Designing a nanobody against a bacterial 2'-5' RNA ligase family protein

Target, a bacterial 2'-5' RNA ligase family protein: MGKDVFVILNFGSETEDYLKEVVKDSFPIYDLLSKPHLTLVHYPKINLKKLIRHTDEFMKTRQGLEIVLKVNRLEYLTLETVVCFPDFSSDLLKLYRDYTEKFKDKAEFYTTEDEWKPHITLYKGPASQIIMNNLTENFRPFKVRLKKIELSVNNKGNFEIVYSKEF

Starting nanobody, numbered sequentially along the chain: EVQLVESGGGLVQPGGSLRLSCTTSTSILDKYIFGWYRQAPGKQRELVASIINEDYIFYADSMKGRFTISRDNARNTVFLEMNNLTTEDTAVYYCNAVLLGNFYPGGDYWGQGTQVTVSS

This is the structural model for those sequences.
């Protein structure tokens, strides 16, 4: 039986708090925002135990790995999704390639290598143009440090972290 | 998962009014941002209105003063009241729901649409 799993990269609390405040200043009731993250890959149907084992093995040689991303741009990913894009990072691309090779055939189309556009979602929903206008007034380029890899299982819209490991 | 069913469309004369309803399959109104969109023939789908709660309601500029979005948690229903309709309002109207605070791809739901035709 397969699980719907997002493999995500998280940031430190200082960066998370910053992003939440930027969005909250633009849309004050958005206290219910999910934790900001960068999706490495989405597996709509994958064996969770095998994925956890793979992720744990992957992390054994990557303790202390430092990847810092410069985040310079606000853009629409889609008409309803406002994101910020990091600048190109060969370190991030290598991390992606090393992680995704084992289950390459399980990746959702927009997280396959040719389609993957690494990003941090700030808002998703029907008021995106209003949010983008407000964000543009307050947004400043910033740096993020990748702190954790996590596995987020989607169970009918309920997301649960079932694995978390620091670099 | 979440199903959205629109109703209340139909044929109406210019200057008339309609009330659209979007009923959800579960008791989820407080967890989602709801929106009404429309798509006229040959045009892109456009936002009409959106609602999180009574304090946070947005309207596209062209709809202000004529359209009202509201919700009824007890009936799991989101409404769009449309007044002073013109032929430019002729379109298929769609209800949309997006999980509040969801940053993951997916998690947005659409109804099948209801036709509104404004014609003399």
């Amino acid at each position: 039986m397969g699980k719907d799993v997002f493999v995500i990269l998280n940031f430190g609390s200082e960066t998370e708090d910053y992003l939440k405040e930027v969005v909250k200043d633009s849309f004050p009731i958005y206290d219910l925002l999910s934790k900001p993250h960068l999706t490495l890959v989405h597996y709509p149907k994958i064996n969770l135990k095998k994925l956890i084992r793979h992720t744990d093995e992957f992390m054994k040689t990557r303790q202390g790995l430092e990847i810092v991303l410069k985040v310079n741009r606000l853009e629409y990913l889609t008409l309803e999704t406002v994101v910020c894009f990091p600048d190109f990072s060969s370190d991030l691309l290598k991390l992606y390639r090393d992680y995704t090779e084992k289950f390459k055939d399980k990746a959702e189309f927009y997280t396959t290598e040719d389609e993957w556009k690494p990003h941090i979602t700030l808002y998703k929903g029907p008021a995106s143009q209003i949010i983008m206008n407000n964000l543009t007034e307050n947004f400043r380029p910033f740096k993020v440090r990748l702190k954790k890899i996590e596995l987020s299982v989607n169970n009918k819209g309920n997301f649960e972290i079932v694995y978390s490991k620091e670099f | 998962e979440v199903q959205l069913v629109e109703s209340g469309g139909g044929l109406v004369q210019p200057g008339g009014s309609l009330r659209l309803s979007c009923t959800t399959s579960t008791s989820i109104l407080d967890k989602y941002i709801f929106g009404w969109y429309r798509q006229a023939p040959g045009k892109q789908r456009e936002l009409v209105a959106s609602i999180i709660n009574e304090d946070y309601i947005f309207y596209a500029d062209s709809m202000k003063g004529r359209f009202t979005i509201s919700r009824d948690n007890a009936r799991n229903t989101v409404f769009l009241e449309m007044n002073n309709l013109t032929t430019e309002d002729t379109a298929v109207y769609y209800c949309n729901a997006v999980l509040l605070g969801n940053f993951y791809p997916g998690g947005d739901y659409w109804g099948q649409g209801t036709q509104v035709t404004v014609s003399s």

All structures and binding effects described here are predicted by computation, not measured in the laboratory.

1. The first mutant, N102→G/D108→G, removes polar side chains from the binder's CDR3. The starting design, our reference, has no reliable placement on the target, so neither residue has known partners. Compared with it, the mutant gives looser predicted binding. It cannot be placed reliably either, which leaves no structural explanation, and the reference stays.

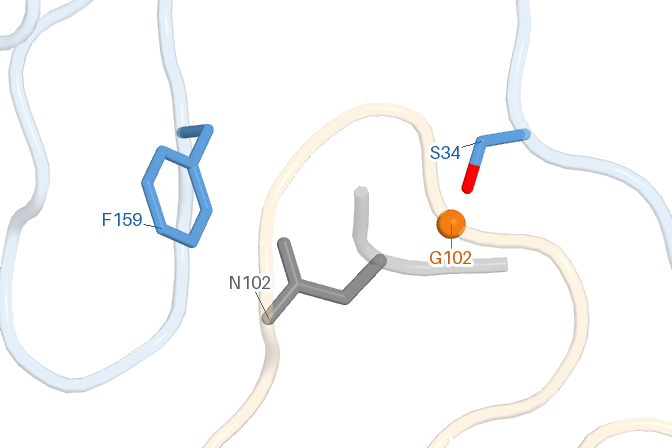
The N102→G change near target S34 and F159, with the old side chain in gray, the new one in orange and target residues in blue. Dashes in these pictures mark polar contacts in a single prediction; a bond that most other predictions lack is treated as absent in the text.

2. Y56→M/Y104→R replaces tyrosines in the binder's CDR2 and CDR3, again with no contacts to go on. With these changes, the binder is predicted to grip the target worse. Its position remains uncertain, so we cannot tell which lost ring matters, and both tyrosines stay.

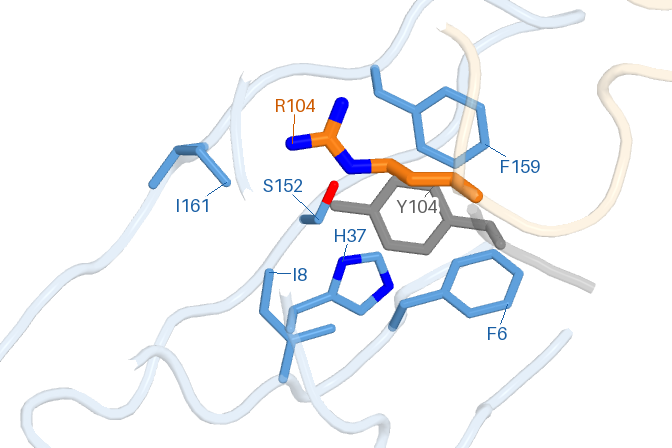
Y104→R with target F6, I8, H37, S152, F159 and I161.

3. F34→W/F103→L enlarges an aromatic residue in the binder's CDR1 and swaps one in CDR3 for leucine; neither phenylalanine has established contacts. The pair greatly increases predicted affinity and becomes the reference. A credible complex now appears. L103 lies against target L33, P36, T121 and Y123, its backbone hydrogen-bonded to target S34, while W34 only grazes target P126. Leucine may suit that largely nonpolar recess, but tryptophan could also help shape the binder, so the credit is shared.

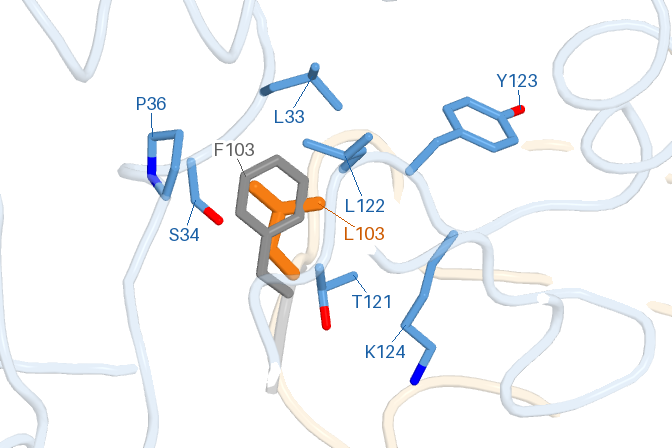
F103→L among target L33, S34, P36, T121, L122, Y123 and K124.

4. L103→F/Y104→V alters that leucine and its CDR3 neighbor. Binder Y104 sits among target F6, H37, S152 and F159, hydrogen-bonding to S152 and, through its backbone, to target K124. The model estimates that the pair sharply diminishes binding, and we discard it. The complex is no longer well defined. Valine has neither tyrosine's reach nor its hydroxyl, and phenylalanine may crowd the leucine's site; either could be responsible.

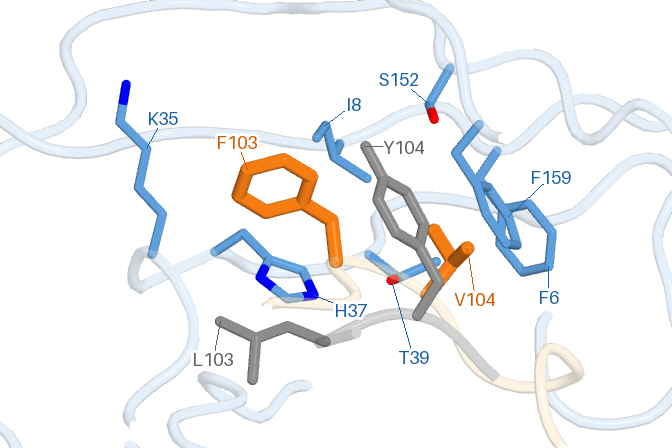
L103→F/Y104→V with target F6, I8, K35, H37, T39, S152 and F159.

5. In Y56→V/G101→A, the binder's outgoing tyrosine rests on target P28 and I29, and its CDR3 glycine makes backbone hydrogen bonds with target S34. Predicted binding is far down, so the reference stands. V56 touches target F27 and I29. A101 meets target Y30, L32 and L33 and keeps a bond to S34, but the backbone-to-backbone pairing is gone. The added methyl may displace the loop, or valine may cover too little surface.

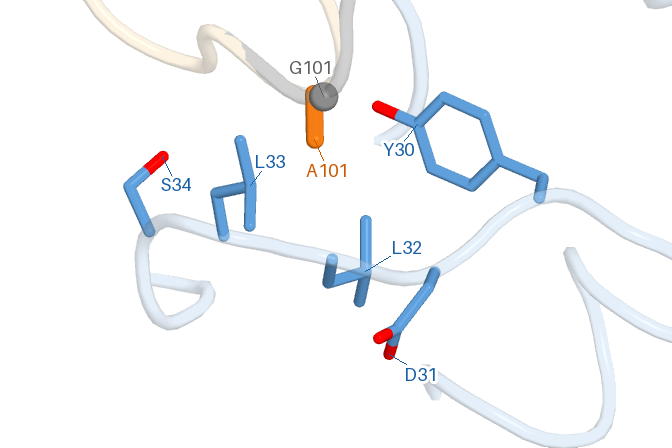
G101→A beside target Y30, D31, L32, L33 and S34.

6. N102→G/Y104→V combines an asparagine that only brushes target S34, K124 and F159 with the well-embedded tyrosine. Against the reference, this produces much looser predicted binding and is set aside. Again there is no dependable complex. Since the mutant shares Y104→V with mutant 4, I suspect the missing ring, though glycine could also make CDR3 too flexible.

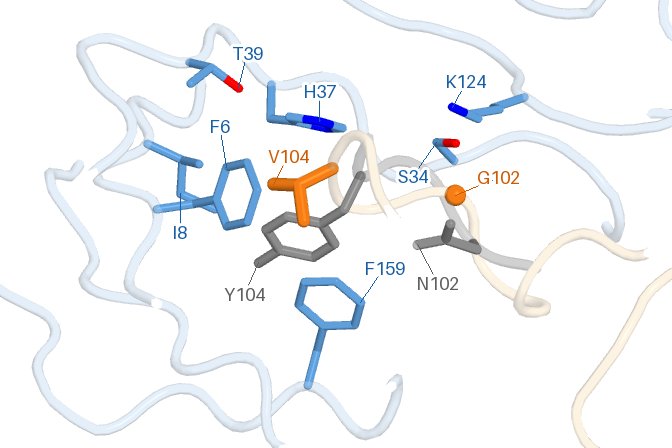
N102→G/Y104→V with target F6, I8, S34, H37, T39, K124 and F159.

7. I52→V trims a methyl group from a CDR2 residue that leans on target F27 and I29. With valine, the binder is expected to grip the target better, and this becomes the reference. V52 keeps both partners, while binder L103 loses touch with target P36. The contacts do not explain the gain; perhaps the smaller side chain settles more easily against this hydrophobic patch.

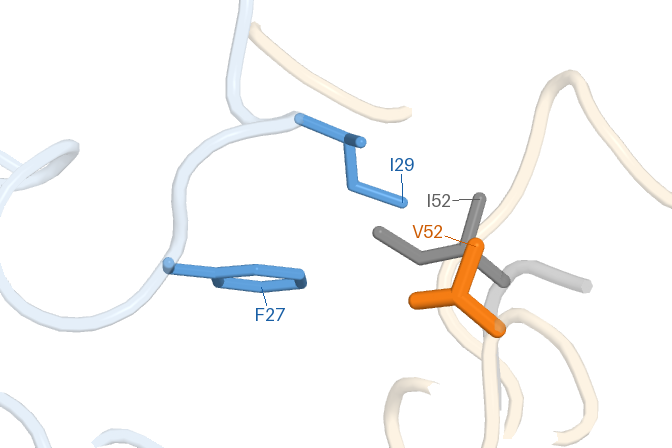
I52→V against target F27 and I29.

8. S50→I/Y56→W adds bulk to the binder's CDR2, where serine touches target P126 and tyrosine covers target F27, P28 and I29. The pair greatly decreases predicted affinity and is dropped. I50 adds target A127, but W56 gives up P28. Binder F58 also leaves target F27, and binder N96 loses its hydrogen bond to target E80, although L103 regains target P36. Either larger residue might be pushing the binder out of position.

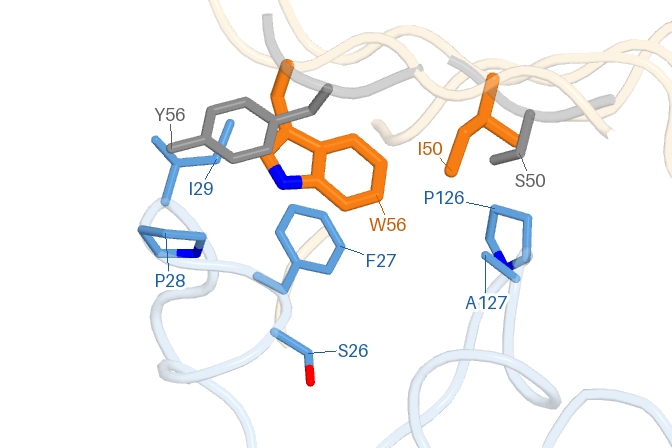
S50→I/Y56→W with target S26, F27, P28, I29, P126 and A127.

9. V98→P/G106→K changes both flanks of CDR3. Binder V98 lies along target K124, G125 and P126, and the backbone of binder G106 hydrogen-bonds to K124. By the model's estimate, binding is heavily diminished, and the reference is kept. No trustworthy placement remains. Proline restricts the backbone and lacks an amide hydrogen, while lysine brings bulk and positive charge near a target lysine, so either could upset the loop.

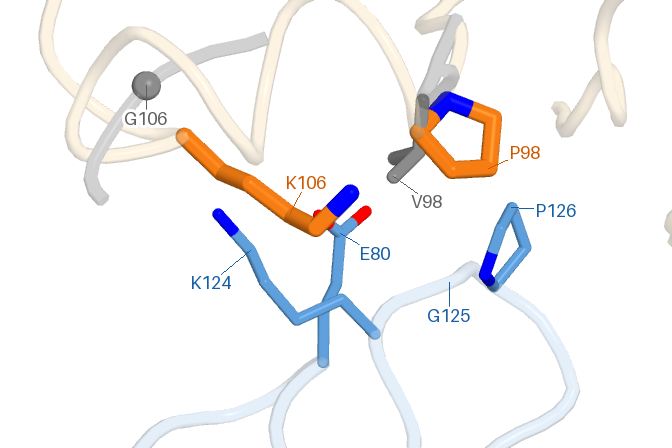
V98→P/G106→K laid onto the reference's bound position, with target E80, K124, G125 and P126.

10. F58→I replaces a CDR2 ring that contacts target F27, A127 and I130. Here predicted binding is up, and the mutant becomes the reference. I58 keeps A127 and I130 but releases F27, which binder L100 now reaches, and framework W110 gains target L79. Binder L47 and S50 lose target P126, and Y56 loses target P28. The smaller hydrophobe seems to let the whole interface reseat more favorably.

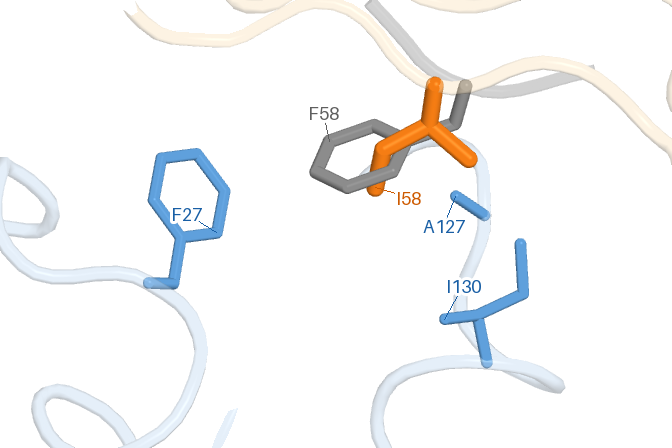
F58→I with target F27, A127 and I130.

11. L103→I moves the branch point of a binder side chain now nestled against target L32, P36 and T121. Relative to the reference, it yields much looser predicted binding, so leucine stays. I103 keeps T121 and finds target H37 but loses L32 and P36. Despite some gains elsewhere, binder I33 and V52 come off target F27, and the N96 bond to target E80 breaks. As the residues are isomers, the site probably selects for shape as well as hydrophobicity.

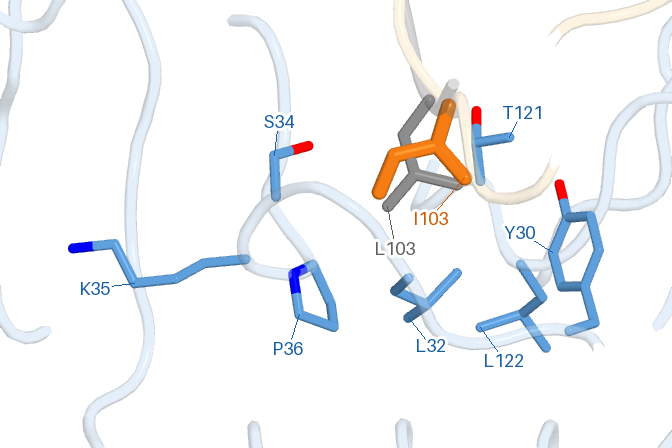
L103→I among target Y30, L32, S34, K35, P36, T121 and L122.

12. Y56→R puts a charge where the binder's tyrosine lies over target F27 and I29. With arginine, the binder is modelled as gripping the target far worse, and we keep tyrosine. R56 forms a salt bridge with target D31, and the framework gains contacts at target L79 and P126. However, binder V52 and I33 both lose target F27, and I33 also loses target Y123. The ion pair apparently cannot pay for the disrupted hydrophobic cluster.

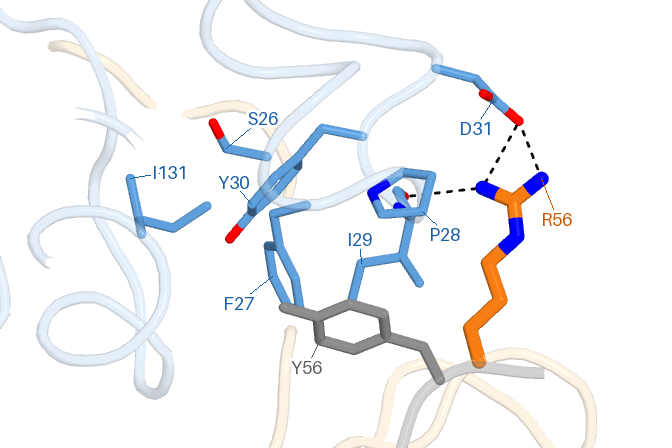
Y56→R with target S26, F27, P28, I29, Y30, D31 and I131.

13. L100→I alters a CDR3 leucine that spans target F27 and Y30. The change strongly decreases predicted affinity and is not carried forward. I100 holds only Y30. Binder L103 picks up target S34 and L122, but binder D108 ends up close to the like-charged target E80. Branching nearer the backbone likely costs the reach to F27 and shifts the loop.

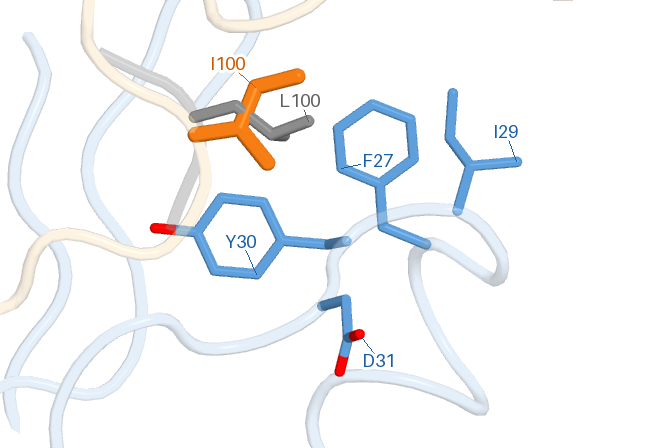
L100→I beside target F27, I29, Y30 and D31.

14. D108→L removes a CDR3 charge that makes only glancing contact with target E80 and K124. The model estimates a large loss of binding, so aspartate stays. L108 rests against E80, but binder N96 loses its hydrogen bond to that glutamate, I58 leaves target I130, and L100 leaves target F27. Leucine is a poor partner for a carboxylate, and the aspartate may help organize CDR3 despite touching so little.

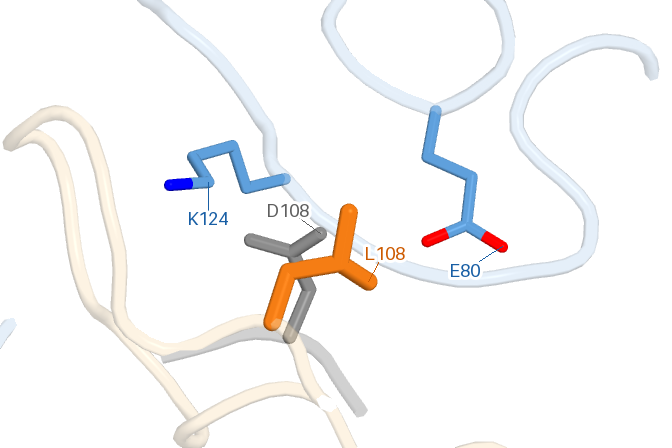
D108→L with target E80 and K124.

15. Y104→W/D108→Y enlarges that aspartate along with the binder tyrosine held among target F6, S34, H37, S152 and F159. The prediction is that binding is far down, and the reference holds. W104 reaches target I8 and I161 but loses F6 and the hydrogen bond to S152. Y108 hydrogen-bonds to the backbone of target E80 and G125. Meanwhile binder I33 and V52 lose target F27, and N96 loses its E80 bond. One or both rings may gain local contacts at the expense of overall fit.

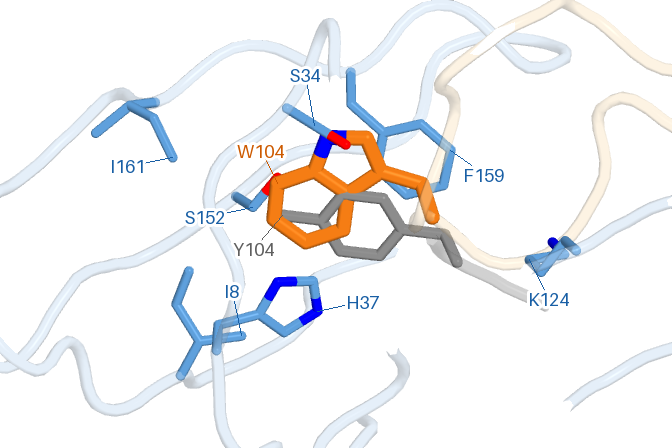
Y104→W among target I8, S34, H37, K124, S152, F159 and I161.

16. Y56→M/Y104→G removes the binder ring over target F27 and I29 and the one beside target F6 and F159. Compared with the reference, predicted binding is much looser, and both are retained. The binder can no longer be positioned with confidence. Glycine would leave the aromatic pocket empty, a plausible cause, but methionine's share cannot be separated out.

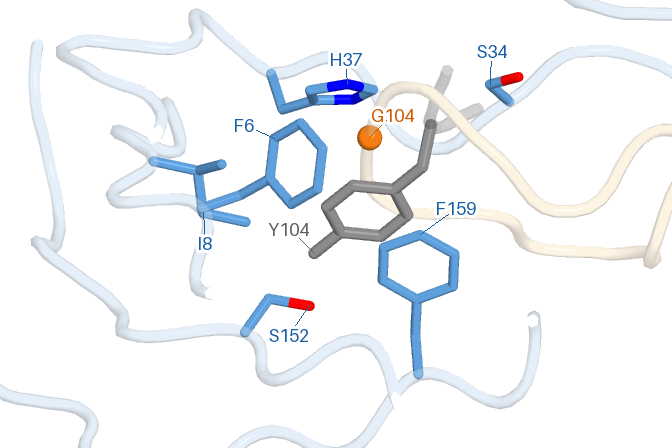
Y104→G with target F6, I8, S34, H37, S152 and F159.

17. V52→I restores the binder's original residue where valine touches target F27 and I29, now with I58 nearby. With isoleucine, the binder is predicted to grip worse, so valine stays. I52 has the same partners and binder R45 gains target L79, but L100 loses target F27 and D108 approaches target E80. Together with mutant 7, this suggests that the extra methyl is a little too much for the space.

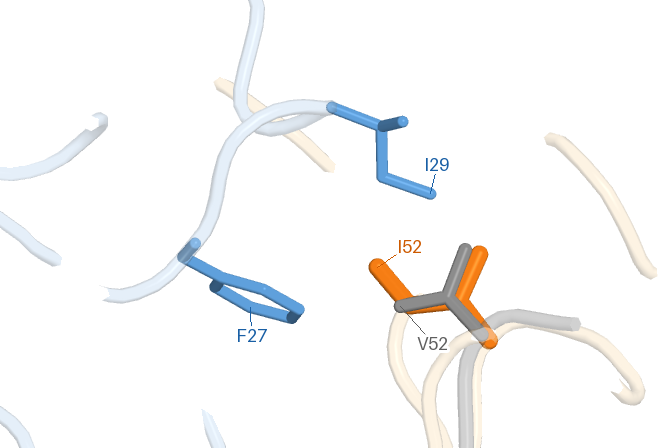
V52→I against target F27 and I29.

The best design overall is mutant 10, carrying F34→W/I52→V/F58→I/F103→L. It has a confidently modelled interface and is predicted to bind far better than the start.

Final sequence: EVQLVESGGGLVQPGGSLRLSCTTSTSILDKYIWGWYRQAPGKQRELVASIVNEDYIIYADSMKGRFTISRDNARNTVFLEMNNLTTEDTAVYYCNAVLLGNLYPGGDYWGQGTQVTVSS

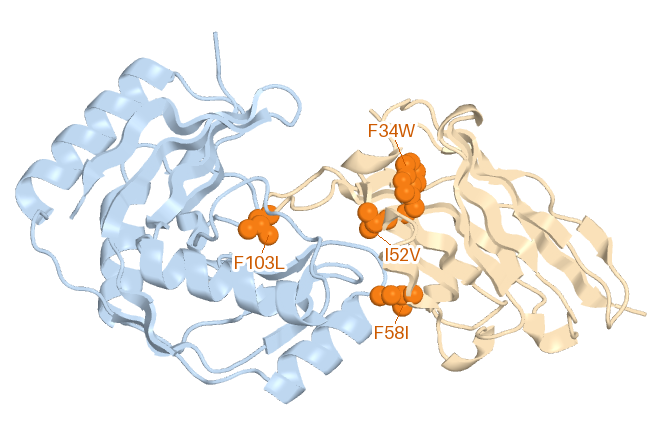
The final complex, with the target in pale blue, the binder in pale orange and side chains that differ from the start as orange spheres.

For this target, the predictions favor closely fitted hydrophobic side chains supported by hydrogen bonds. Target F27, I29 and Y30 form a patch shared by binder I33, V52, Y56 and L100, best served here by valine at 52, tyrosine at 56 and leucine at 100. A compact isoleucine at binder 58 suits target A127 and I130. In CDR3, the predictions favor leucine at 103 against target L32, P36 and T121, and tyrosine at 104, whose ring lies by target F6, H37 and F159 and which hydrogen-bonds to target S152. Every replacement of Y104 fares worse, though always alongside another change.

Binder G101 and G106 supply backbone bonds to target L33 and K124 and seem best left small, with V98 lying along target K124 to P126. Around target E80, the favored arrangement keeps hydrogen bonds from binder Y37 and N96, W110 against target L79, and aspartate at 108. The predictions argue against isoleucine at 100 or 103, extra bulk in CDR2, a hydrophobe at 108, and any new salt bridge or contact that pulls the binder off target F27.